Interviewer: What surface does this minibinder cover on its target, a bacterial DUF3558 domain-containing protein?

The target sequence is: MAAVLALSVAATACSGRVPSDGFKDLHYGMSLDELRSKGFACQLDDYFCGPAPDAEAKYTLFGKEASVRVETAKGKLVAITVHVDLSSDELIELYKKEFGNPKTFTYRSLGGQSERQFWHSGNRAAIAVTRSVTRGDMSVFGVTTSSAQYLGPEATKELLEEASTNTVQSRDF

The starting binder is: MTAKEVIRDLLDIGRKLPAKNFDSYHKALSFLKSNSDLGKSIEFAKSLLENETNERARFYLKQMIRDLEEFVEEQSQ

Computed backbone of the complex, before any changes:
């Protein structure tokens, strides 16, 4: 009965085929009541909503235990963040095997410069991984912690706009 | 940088941190995102830092406070 997320790498080797509806049993547009049934007691506008403290995370990502947080806006799930004990580079490579080469842009950040790598299906859904390009506090965790964002339609549009803006600026001659 | 970009960057850091042991950082971010007064957000973060004992959480919370103070100082110039 092994669920093979894997899937079928051979069957789905097209770029841009990210999950369009969310992460596992968490879906964009879920109401607060639906989220509560999954163990997430979220507020109407909540950017850091996790399962109850006593509840054990039941999620995995690429076969590793994962910790999940959701963001809500106007009482609906809009984004999902999945923490896993992998480095950003390892996580990006695993997503590359699933979805092909990501789109990439850099932007100026508080710690210097950050890089965002992402895969998307139109303007409906995206998966993004962000890493710092300059030295920062990531060395304190070593290579053991990173996250991926699963973005619903509104957040995907914002990501695509951000990517377009930074691409234009980097090519300004 | 704009205030929106500062908040984005702090959220990106928060999303990389586990929920356990980093409650103070996430509380400070929630306050910051829901509040238009950066001075009050800095004061709240400092009060959380005063009671935080986890060394990693203290590190990130101190960095958030520094980043916010530097941003506020830059806006006054």
């Amino acid at each position: 009965m092994a669920a093979v997320l894997a899937l079928s790498v051979a069957a789905t080797a097209c770029s841009g085929r990210v999950p369009s509806d969310g992460f596992k049993d968490l879906h964009y547009g879920m109401s607060l009541d639906e989220l509560r049934s999954k163990g997430f007691a979220c507020q109407l506008d909540d950017y850091f909503c996790g399962p109850a403290p006593d509840a054990e995370a039941k999620y995995t990502l690429f076969g590793k235990e994962a910790s999940v947080r959701v963001e809500t806006a106007k009482g609906k799930l809009v984004a999902i963040t999945v923490h896993v004990d992998l480095s950003s580079d390892e996580l990006i490579e695993l997503y590359k095997k699933e979805f092909g080469n990501p789109k990439t842009f850099t932007y100026r950040s508080l710690g210097g410069q950050s890089e965002r790598q992402f895969w998307h299906s139109g303007n409906r859904a995206a998966i993004a991984v962000t890493r710092s390009v300059t030295r920062g506090d990531m060395s304190v965790f070593g290579v053991t912690t990173s996250s991926a964002q699963y973005l619903g339609p509104e957040a995907t549009k914002e990501l695509l706009e951000e990517a377009s803006t930074n691409t234009v600026q980097s090519r300004d001659f | 940088m704009t205030a929106k970009e500062v908040i984005r960057d702090l959220l990106d850091i928060g999303r990389k941190l586990p929920a356990k042991n980093f409650d103070s950082y996430h509380k400070a971010l929630s306050f910051l995102k829901s509040n238009s007064d950066l001075g009050k957000s800095i004061e709240f973060a400092k009060s959380l830092l005063e009671n935080e004992t986890n060394e990693r959480a203290r590190f990130y919370l101190k960095q958030m406070i520094r980043d916010l103070e530097e941003f506020v100082e830059e806006q006054s110039q």

Designer: It covers a set of strands and their flanking loops. The binder's first helix runs from target L110 past R116 to E71, the following loop reaches target H83, and helix 2 meets target Y47 and F48. Helix 4 touches target L110 and F141. All structures and outcomes here are computed predictions, not measurements.

Interviewer: What does L17→E/A19→R/K33→F do?

Designer: The modelled interface deteriorates sharply. Originally, the backbone of binder L17 hydrogen-bonds to target H83, while binder A19 and K33 rest on target F48 and Y47. The variant has no reliable placement, so contacts cannot explain the decline.

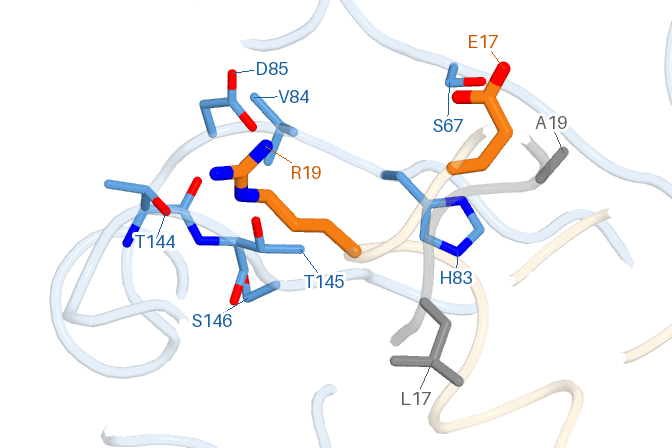
A19→R and L17→E, overlaid on the earlier pose near target S67 and H83, with old side chains gray, new ones orange and target residues blue. In every panel, a dashed line is a polar contact in that particular model; a bond that most other predictions lack is treated as absent in the text.

Interviewer: And A19→L alone?

Designer: It is predicted to strengthen binding and is carried forward. This binder loop residue moves from target F48 to R69, whose long side chain may offer leucine a nonpolar surface. Binder P18 also settles against target H83, although backbone hydrogen bonds to that histidine disappear.

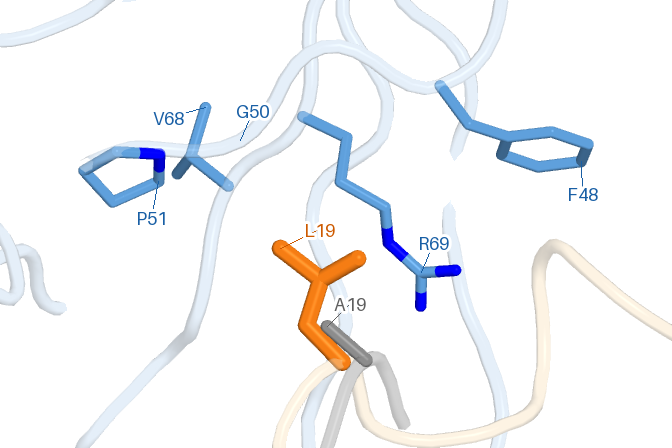
A19→L beside target F48, P51 and R69.

Interviewer: How does M1→A/L11→Q/R56→Y fare?

Designer: Predicted binding is much weaker. Binder position 1 lets go of target S109 and L110, and position 11 keeps target Y47 but loses F48. The new tyrosine spreads over target S139 through F141. Lost hydrophobic packing may outweigh that gain, though no mutation is isolated.

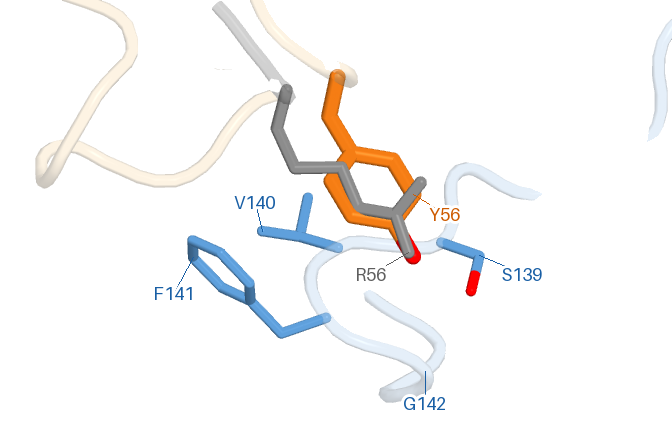
R56→Y beside target S139, V140 and F141.

Interviewer: What about K16→M/L19→A/H26→F/S34→K?

Designer: The modelled interface improves, making this the best design so far. Binder M16 trades lysine's hydrogen bond with target T130 for packing there, and binder F26 lies against target F48 and R69. The restored alanine's backbone bonds to target R69, and binder K34 reaches the backbone of target D45. Better nonpolar packing may contribute, but the credit belongs to the group.

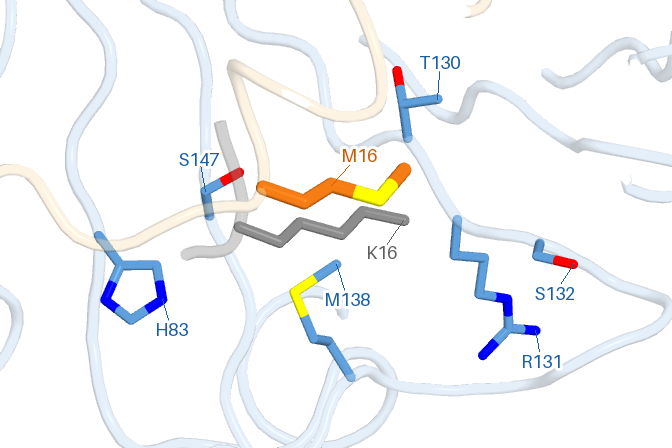
K16→M among target H83, T130, R131 and M138.

Interviewer: What happens with D9→S/L11→F/V72→I?

Designer: This variant is predicted to strengthen binding, so it is kept. Serine preserves the hydrogen bond to the backbone of target L110. Binder F11 touches both target Y47 and F48, where leucine now reaches only F48, suggesting that a ring suits this aromatic patch. Binder position 72 has no lasting target contact before or after.

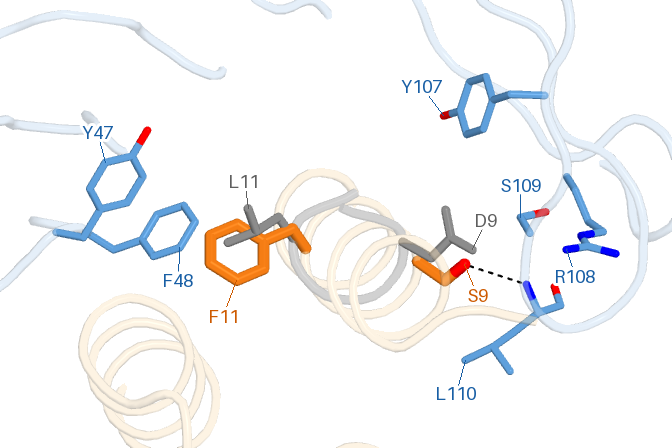
D9→S and L11→F with target Y47, F48, S109 and L110.

Interviewer: And V6→Y?

Designer: The modelled interface deteriorates. Both side chains lean on target L110, so the larger ring finds no new partner. Crowding is possible, but the contacts show no clear cause.

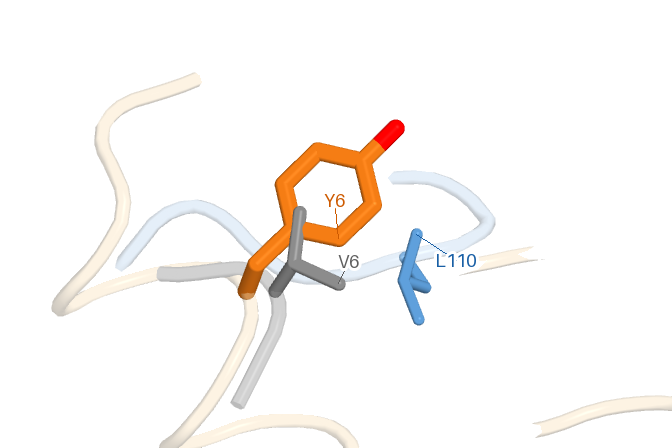
V6→Y beside target L110.

Interviewer: What does D67→A do in helix 4?

Designer: Predicted binding is essentially unchanged, and the variant is set aside. Alanine touches target L110 just as aspartate does, suggesting that this contact needs no charge.

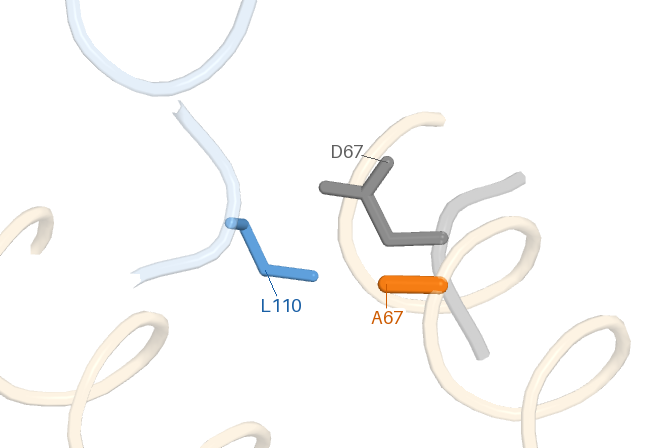
D67→A beside target L110.

Interviewer: How about D12→Q/I13→Y/A19→E?

Designer: Together they are predicted to weaken binding greatly. Binder position 12 loses its hydrogen bond to target Y107, and position 19 loses its hold on target S67. The new tyrosine keeps target M138 and adds R135, which apparently cannot compensate for the lost hydrogen bonds.

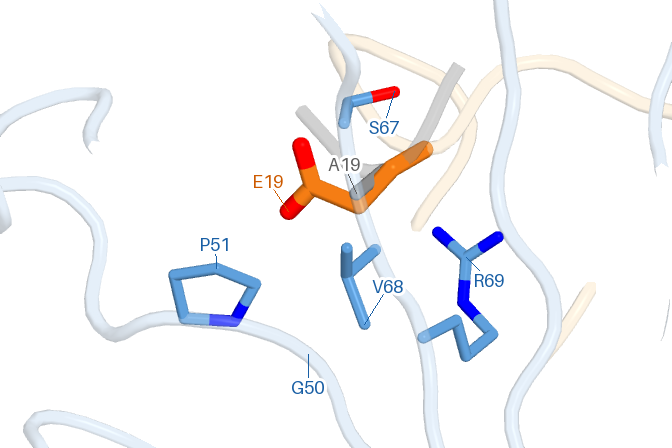
A19→E near target P51, S67 and R69.

Interviewer: What comes of E5→W/K33→I/D67→R?

Designer: A severe deterioration of the modelled interface. Beforehand, binder E5 forms a salt bridge with target R108, while binder K33 and D67 touch target Y47 and L110. Tryptophan cannot supply that charge pair, but the variant's placement is too uncertain to establish a cause.

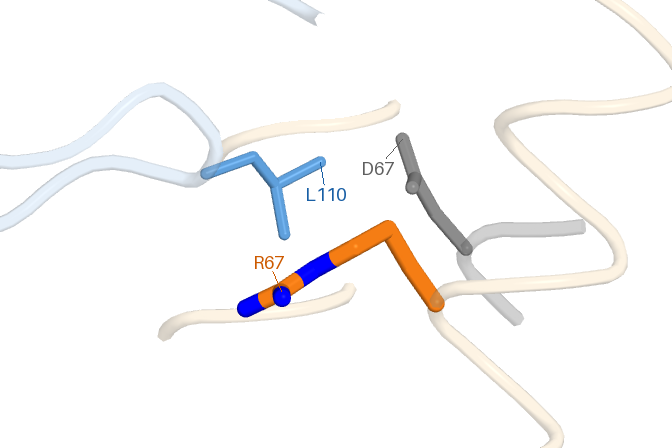
D67→R beside target L110.

Interviewer: And Y25→V/Y60→F/Q63→M/D67→A?

Designer: The modelled interface improves, and this becomes the best design so far. Binder M63 gains contact with target M138 as position 60 gives it up; flexible, nonpolar methionine plausibly suits that neighbour. Binder A67 stays on target L110, and position 25 has no persistent target contact either way. Binder D12 also regains a salt bridge with target R116. Since D67→A alone is neutral, the gain probably involves the other mutations.

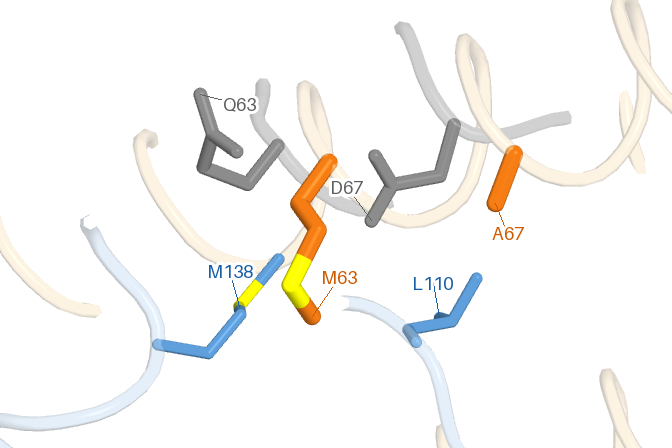
D67→A and Q63→M with target L110 and M138.

Interviewer: What follows from L17→Y/P18→V/K20→R/A67→P?

Designer: Binding is predicted to weaken substantially. The binder shifts: its Y17 reaches target V143, but V18 only grazes target H83, and R20 loses lysine's grip on target P51 and A55. Binder P67 still touches target L110, though proline may strain helix 4. Reshaping the loop may also disturb binder M16, which loses its backbone bond to target H83.

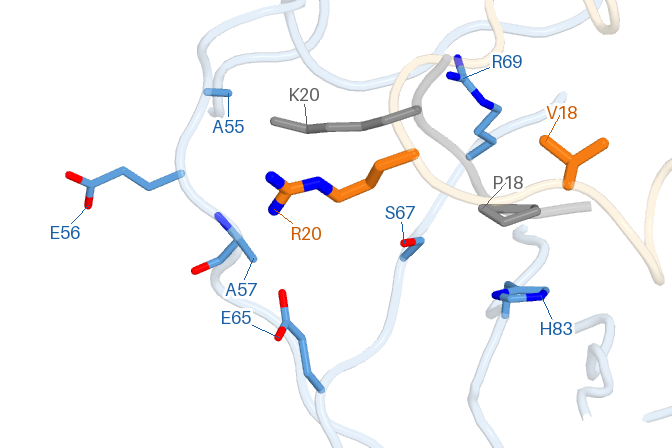
K20→R and P18→V near target A55, R69 and H83.

Interviewer: How does R8→Y/R15→Y/L17→I/S30→W compare?

Designer: The modelled interface deteriorates markedly. The tyrosines forfeit the arginines' salt bridges to target E162 and E71, and tryptophan loses serine's hydrogen bonds to the backbone of target Y47 and F48. Isoleucine meets target F141, and the binder shifts. Packing seems a poor substitute for these polar contacts.

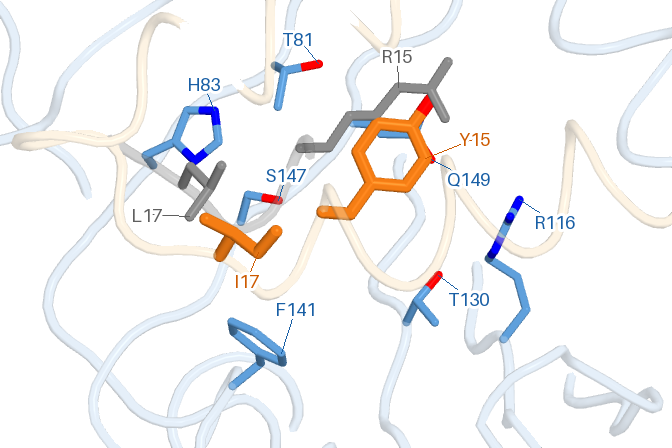
R15→Y and L17→I among target T81, F141, S147 and Q149.

Interviewer: What about E5→D/R8→I/P18→H/F26→D?

Designer: Predicted binding weakens steeply. No dependable arrangement emerges, so only the old contacts offer clues. The mutations shorten the partner of target R108, remove the charge facing target E162, replace the proline against target H83, and take the ring away from target F48 and R69. Any could contribute.

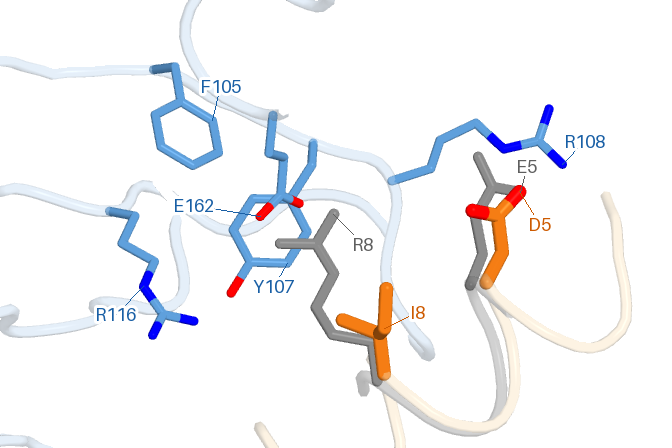
R8→I and E5→D, overlaid on the earlier pose near target Y107, R108 and E162.

Interviewer: And K20→G/F26→Y/M63→Q/A67→D?

Designer: This combination is predicted to weaken binding. Glycine gives up target P51 and A55, and glutamine leaves target M138. Binder Y26 adds a hydrogen bond to target R69, and binder D67 a salt bridge to target R135, but these apparently do not repay the losses.

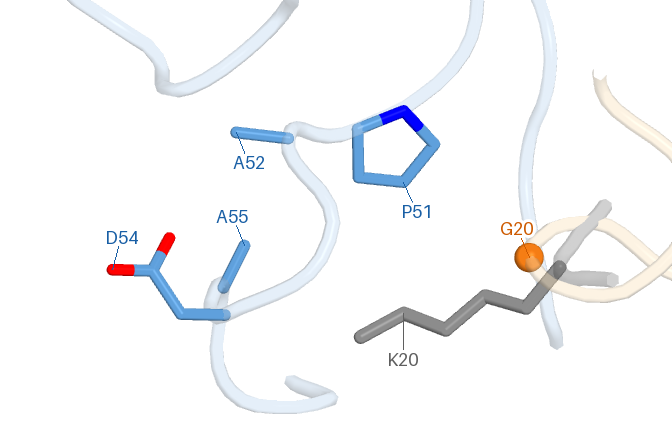
K20→G near target P51 and A55.

Interviewer: What does R8→F/R15→Q/K33→V do?

Designer: The modelled interface deteriorates greatly. The binder adopts a different pose, without the salt bridges to target E162 and E71. Phenylalanine merely brushes target V143, glutamine's backbone bonds to target S109 and G111, and position 33 moves from target Y47 to V140 and F141. The arginines may help set the binder's orientation.

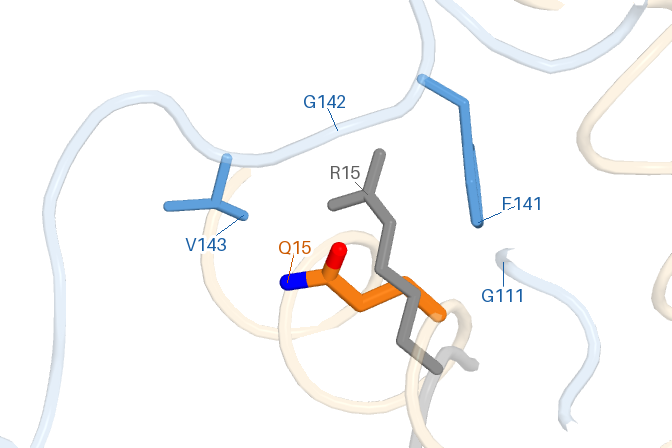
R15→Q near target G111 and F141, with the old binder overlaid on the new pose.

Interviewer: How does S9→E/M16→K/A19→L/S30→K fare?

Designer: It is predicted to weaken binding considerably. Replacing the serines removes hydrogen bonds to the target backbone at L110, Y47 and F48, despite a new salt bridge from binder K30 to target D46. Binder position 16 trades target H83, T130 and F141 for M138, and position 19 loses its backbone bonds to target S67 and R69. Leucine helps there in the starting design, so its effect may depend on its neighbours.

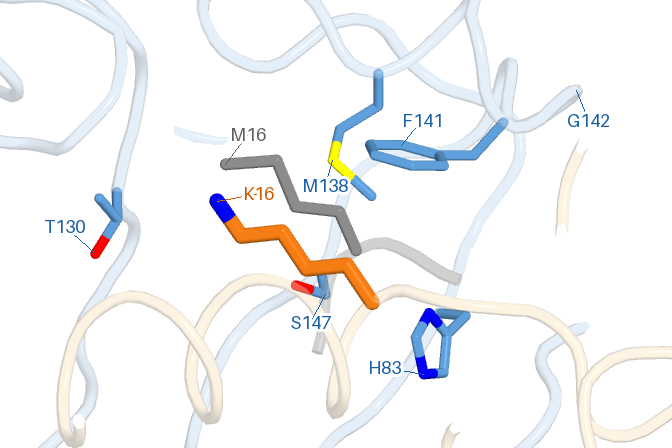
M16→K among target H83, T130, M138 and F141.

Interviewer: Which design is best overall?

Designer: The one completed by Y25→V/Y60→F/Q63→M/D67→A, which also carries D9→S/L11→F/K16→M/H26→F/S34→K/V72→I. Its interface is confidently modelled, and predicted binding is far stronger than at the start.

Its sequence is: MTAKEVIRSLFDIGRMLPAKNFDSVFKALSFLKKNSDLGKSIEFAKSLLENETNERARFFLKMMIRALEEFIEEQSQ

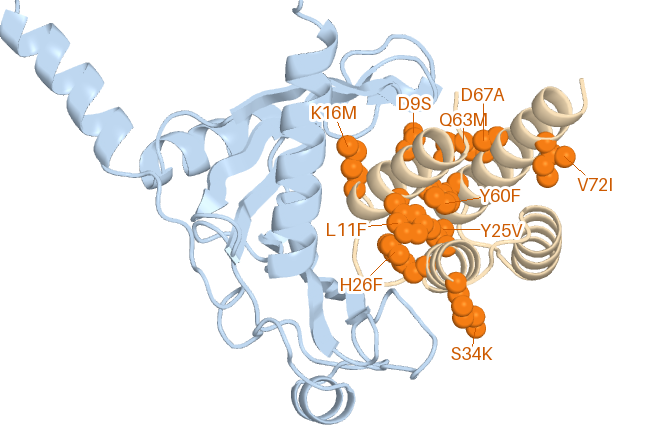
The whole final complex, with the target pale blue, the binder pale orange and side chains changed from the start as orange spheres.

Interviewer: What does this target want from a binder?

Designer: The predictions favor matched charges along helix 1: binder E5 and D12 facing target R108 and R116, and binder R8 and R15 facing target E162 and E71. They favor phenylalanines at binder positions 11 and 26 around target F48, and methionines at 16 and 63 against target T130, F141 and M138.

Small serines at binder positions 9 and 30 reach the target backbone. In the binder loop, P18 rests on target H83, A19 bonds through its backbone to target S67 and R69, and the long K20 reaches target P51 and A55.

The predictions disfavor removing the helix 1 charges, enlarging those serines, reshaping several loop residues together, or putting tyrosine at binder position 6. Most of these lessons come from grouped mutations, so the overall pattern is better supported than any single choice.